The target is a GYD domain-containing protein from Cystobacterineae.

Target sequence: MPHYMILARYTPPVLKNLLSSPEALTSRNDHADAFYGSVGGKVVTAYFMRDARWHFLVIVDFPDHEAAHAAIMVGQASGAFEAGEVYPLTSLEEAVGALKRAGAAGKVFYPPGA

Starting binder sequence: SKIERVKRLIRFAEAYSRRARKGYAAWLAEGPQPEKDVELMDKYGVKGFDELLAEYRAELKELES

Predicted structure:
Amino acid sequence: MPHYMILARYTPPVLKNLLSSPEALTSRNDHADAFYGSVGGKVVTAYFMRDARWHFLVIVDFPDHEAAHAAIMVGQASGAFEAGEVYPLTSLEEAVGALKRAGAAGKVFYPPGA
Amino acid sequence: SKIERVKRLIRFAEAYSRRARKGYAAWLAEGPQPEKDVELMDKYGVKGFDELLAEYRAELKELES
């Protein structure tokens, strides 16, 4: 299942409840699972961000791009997100594997810094 | 415990489902929406929560049996 990075800014009431106690923060992944589960998503890990625009960086497994895109729409409709962005991720291992399956000698692989 | 976690998941999903249905209805009332977006909101914002809740409730029943 492909990984996606989500940048989330929660609405003030949601954020306040999330930060109300250590127990609330500890259960954050259960909240995320119960939310992203509607689109077949499952949280891999999350990082709290000390950023004015974003509160959390979350890595989520979604079945495909359609589900990932829908998660943003559903999140806004349900009031879970004030704002959200989703970015597909490809591991270096996955990228190397794809290159090997294509039969190329790696000549078209993107060099660092290009 | 597993039972307590599944009960939390049900409670959270029920709340998100109610909010998503309300938000979906309000979004539709704003006027015509792209057909694909309506399809996705119905599939994931409505039916997706119904399916998720069914799975959690089945899991809870199994754990409590």

All structures and outcomes here are computed, not measured, with each substitution's effect inferred from a predicted complex.

The first mutant, G23A+Y44K, ranks far lower than the starting sequence, and no reliable binding pose emerges. G23, in the binder's first helix, only grazes target A77, whereas Y44, in the second helix, rests against target V39, A67 and A70. Trading an aromatic ring for a charged lysine on that nonpolar patch is the likelier cause, though the two substitutions cannot be separated.

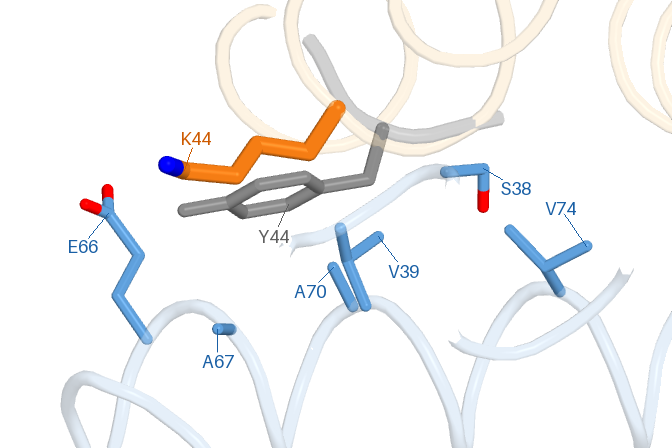
Y44K near target V39, A67 and A70, with the old side chain in gray, the new one in orange and target residues in blue. Here and below, any dashes link polar atoms that lie close in one sampled model; some don't hold up in repeat predictions, and the text doesn't count them.

For Y24F+M41Q, the predicted effect is strongly negative, with no dependable placement of the binder. Y24 has only marginal contact with target A77. M41, in the second helix, lies against target M73 and V74, where a polar amide probably makes a poor replacement for methionine.

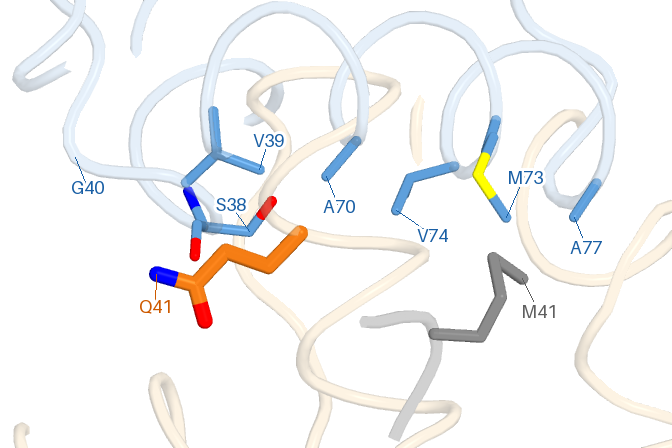
M41Q laid onto the parent's pose, near target A70, M73 and V74.

M41E+Y44D is predicted to be very harmful, and the binder's position becomes uncertain. Both hydrophobic side chains give way to carboxylates, which are costly to strip of water and may also be repelled by nearby target E66.

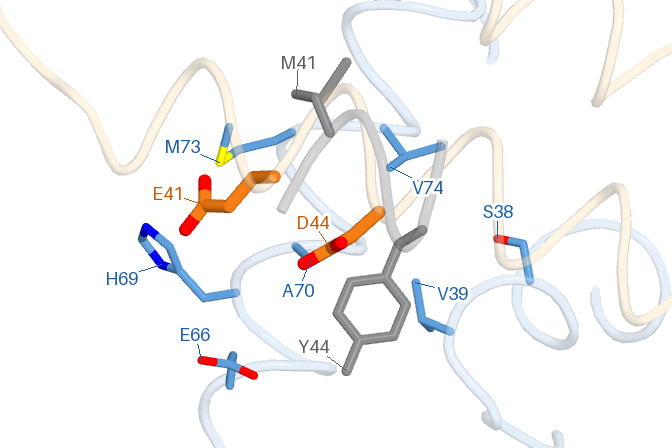
Y44D and M41E laid onto the parent's pose, near target V39, E66, A70, M73 and V74.

With F12Y+R19D, the modelled interaction gets stronger, and this mutant becomes the parent sequence. In the first helix, Y12 covers target D30 and H31 just as F12 did. D19 still touches target S78 but gives up arginine's hydrogen bonding to the backbone of target S78 and G79. Elsewhere, binder Y16 reaches target A80 and binder L40 reaches target M73, while binder F49 loses target V74. These mixed shifts do not clearly explain the gain.

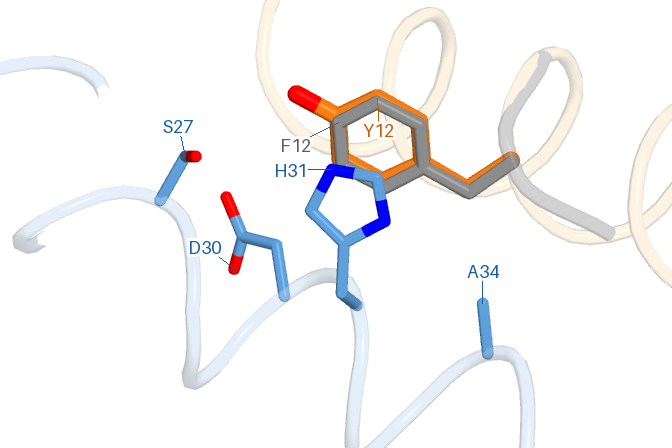
F12Y beside target S27, D30, H31 and A34.

Y44Q+L52D ranks far below the new parent and yields no trustworthy pose. It removes the ring from target V39, A67 and A70, and puts a charge where L52, in the second helix, lay against target A34 and G37. Either change could be responsible.

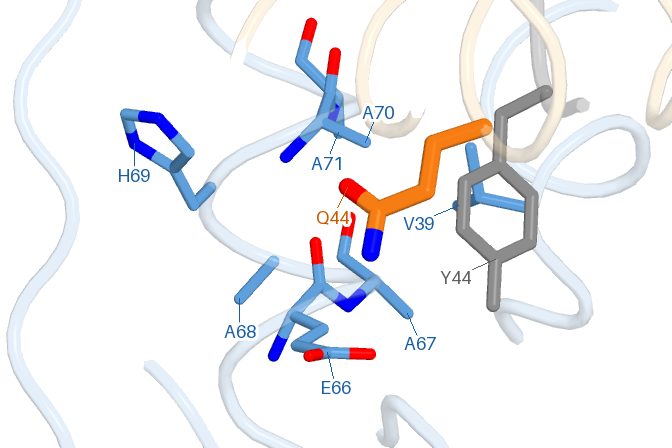
Y44Q laid onto the parent's pose, near target V39, E66, A67 and A70.

R8Q makes the modelled interaction much weaker. R8, in the first helix, forms a salt bridge with target D30, while the shorter, neutral glutamine finds no lasting partner. Binder Y16 also slips off target A80. Because this substitution comes alone, it is good evidence that the charge pair matters.

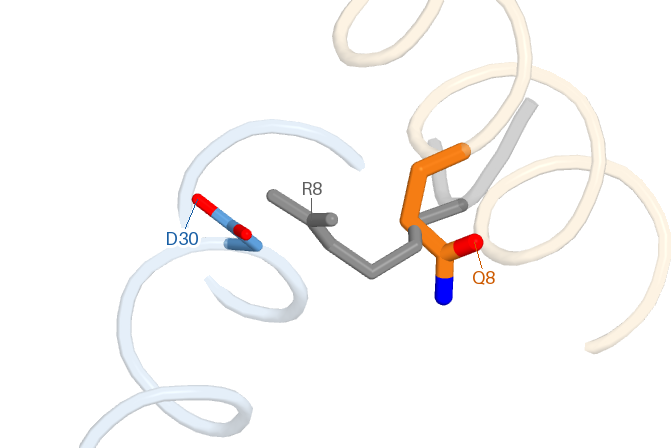
R8Q beside target D30.

The predicted effect of D19Q+M41E is sharply negative, leaving the complex poorly defined. D19 contributes only a contact with target S78, so suspicion falls mainly on the glutamate, which again brings a charge to hydrophobic target M73 and V74.

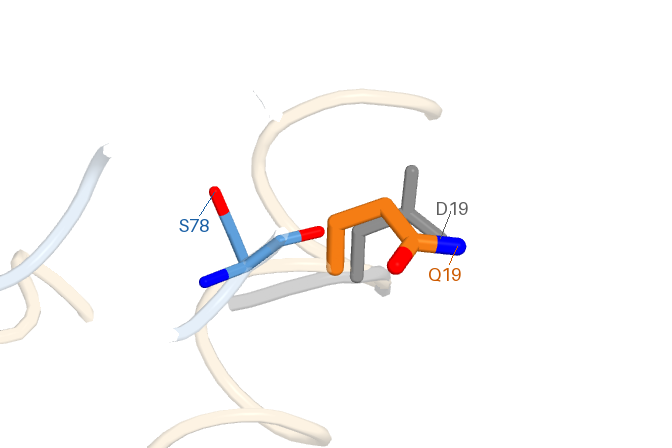
D19Q laid onto the parent's pose, near target S78.

Y44R+L52M also ranks much lower, with no convincing pose. Methionine preserves the hydrophobic character of L52 beside target A34 and G37, so arginine is the more drastic change. Its charged tip probably suits target V39, A67 and A70 poorly.

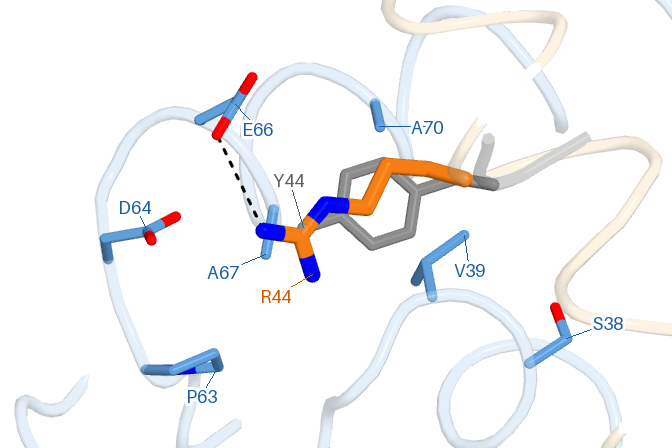
Y44R near target V39, E66, A67 and A70.

A13P+D19E is predicted to do great harm, and the binder finds no definite position. A13 hardly meets target A34, but it sits within the first helix, where proline would interrupt backbone hydrogen bonding. That seems more damaging than lengthening the acidic side chain beside target S78, although neither is tested alone.

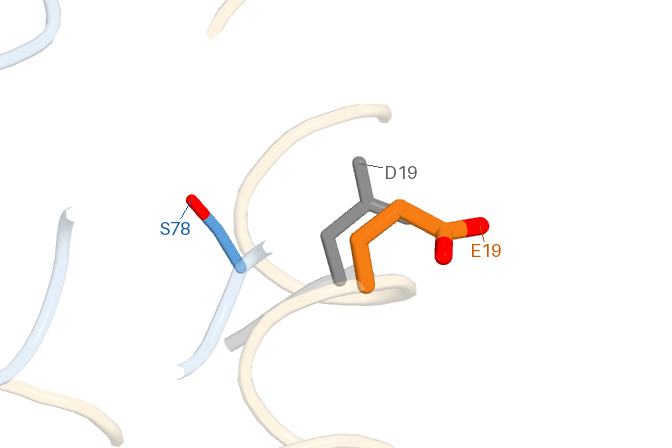
D19E beside target S78.

L52N is predicted to be helpful and is carried into the parent sequence. Leucine lay against target A34 and G37, whereas asparagine contacts G37 and S38 and forms a hydrogen bond with S38. Binder Y44 also gains target G40, and binder F49 gains target V39. A polar amide appears to suit this serine-bearing spot, perhaps letting the second helix settle better.

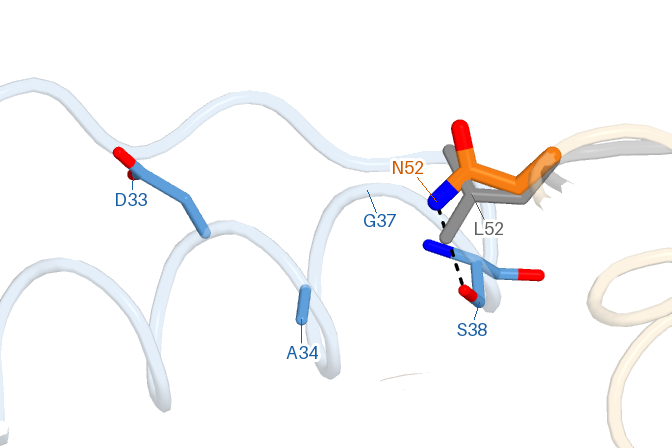
L52N beside target A34, G37 and S38.

Y12F+A20V ranks higher again and becomes the parent. The restored F12 touches target S27 as well as D30 and H31. In the same helix, A20 barely reached target V74 and S78, and the larger valine now sits against both. Binder Y16 loses target A80, and binder D37 loses a hydrogen bond to target H69. Filling the gap at position 20 plausibly outweighs these losses, but the credit belongs to the pair.

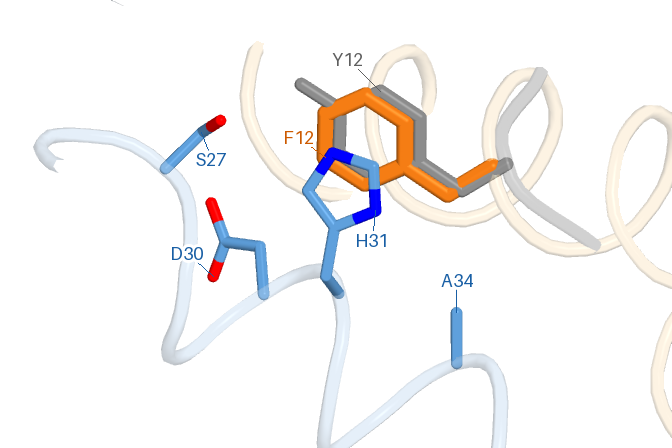
Y12F beside target S27, D30, H31 and A34.

The modelled interaction gets weaker with L9M+K36I. In the first helix, M9 keeps leucine's contacts with target D30 and A34 and adds target D33. In the second, isoleucine cannot replace the salt bridge from K36 to target E66 and makes no stable contact, while binder L40 loses target M73. The missing charge pair is the more plausible cause.

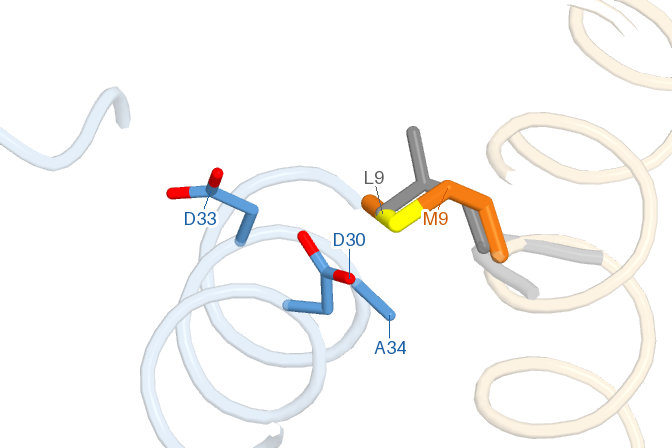
L9M beside target D30, D33 and A34.

N52Q is predicted to be harmless but no better, so the parent keeps N52. Glutamine still contacts target G37 and S38 but lacks the hydrogen bond, and binder L40 picks up target A70. That bond therefore seems dispensable, and the advantage over leucine may lie in having an amide that sits against S38.

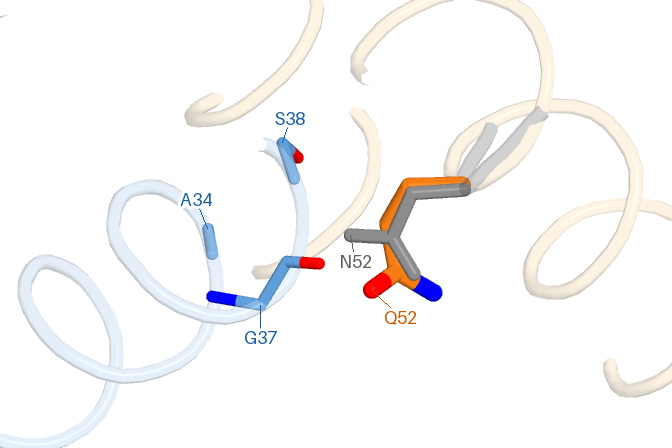
N52Q beside target A34, G37 and S38.

For K36E+G48R, the predicted effect is heavily negative. G48, in the second helix, only brushed target S38, while arginine contacts target S38 and V39 and hydrogen-bonds to the backbone of target G37. However, E36 loses the salt bridge and may repel target E66. Binder L40 also leaves target M73, and binder F49 leaves target V39. Charge reversal, crowding by the arginine, or both could account for the drop.

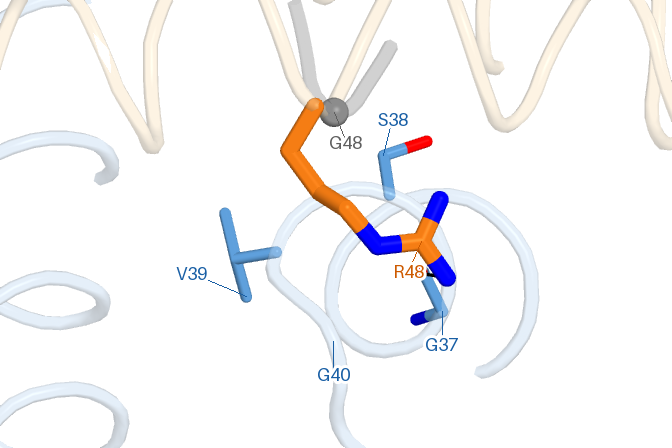
G48R beside target G37, S38, V39 and G40.

F49T ranks far lower than the parent. F49, in the second helix, spans target F35, S38, V39 and V74, and threonine retains only S38. New hydrogen bonds join the backbones of binder T49 and target S38, and link binder N52 to the backbone of target A34, while binder Y16 loses its packing against target H31. The added bonds apparently cannot make up for the ring's hydrophobic contact.

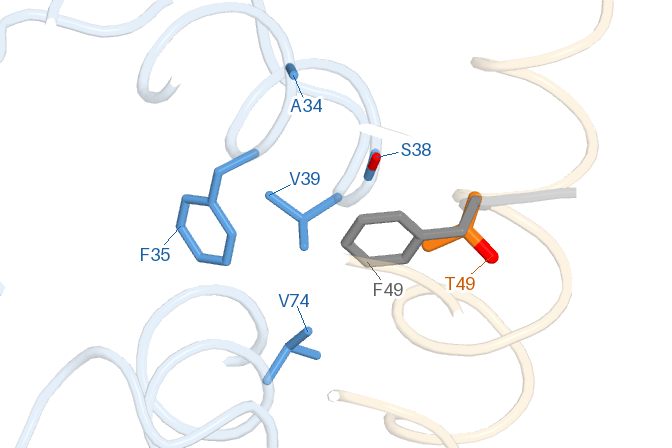
F49T among target A34, F35, S38, V39 and V74.

Y44K+F49I weakens the modelled interaction greatly, leaving no credible pose. Both aromatic rings around target V39 disappear together. Isoleucine is hydrophobic but may not reach across target F35 and V74, and lysine again faces a nonpolar patch.

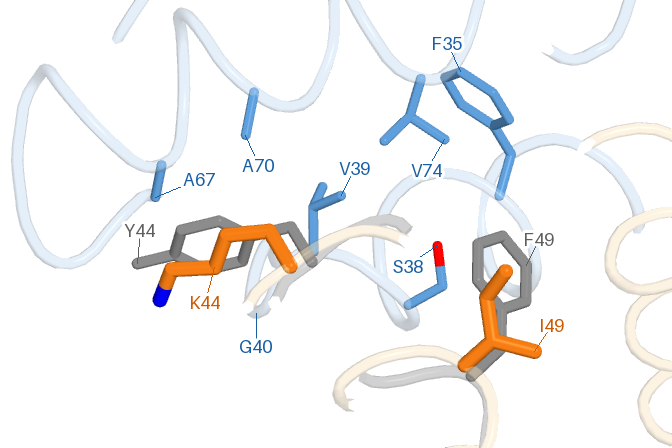
Y44K and F49I near target F35, V39, A67, A70 and V74.

L9F+F49A is predicted to be severely harmful, and the binding arrangement is unresolved. Phenylalanine may crowd target D30 and A34 where leucine fitted. Alanine probably leaves empty the space F49 filled among target F35, V39 and V74, consistent with the result for threonine.

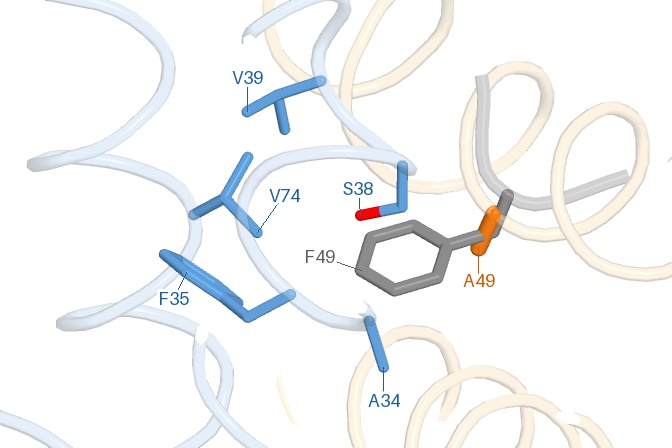
F49A among target A34, F35, S38, V39 and V74.

The best design carries R19D+A20V+L52N, with position 12 back at phenylalanine. It ranks far higher than the starting sequence, and its interface is predicted with confidence.

Final binder sequence: SKIERVKRLIRFAEAYSRDVRKGYAAWLAEGPQPEKDVELMDKYGVKGFDENLAEYRAELKELES

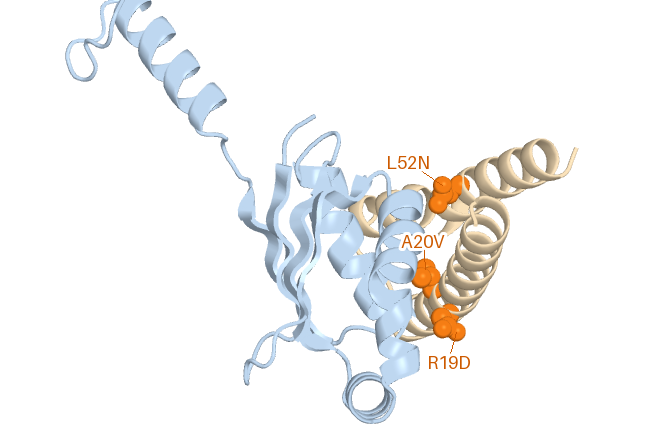
The final complex, with the target in pale blue, the binder in pale orange and side chains that differ from the start as orange spheres.

Against this target, the predictions favor a hydrophobic center flanked by positive charges. The center needs a large nonpolar side chain like binder F49 against target F35, V39 and V74. It also appears to want binder Y44 over target V39, A67 and A70, and binder M41 against target M73 and V74, although those positions change only in paired substitutions. Binder V20 adds contact with target V74 and S78.

Around this center, the predictions favor binder R8 opposite target D30 and probably binder K36 opposite target E66. An aromatic ring at binder position 12 suits target D30 and H31, and a neutral amide at position 52 suits target G37 and S38. Binder R5, paired with target D30 and D33, and binder Y16, against target H31 and F35, hold their places but are never varied. Binder D19 is part of the best design, with its own contribution unclear.

The changes to avoid are polar or charged side chains at binder positions 41 and 44, smaller ones at 49, loss of positive charge at 8 or 36, and probably proline within the first helix. In these predictions, extra contacts or hydrogen bonds do not rescue a mutant that gives up the central packing or a key salt bridge.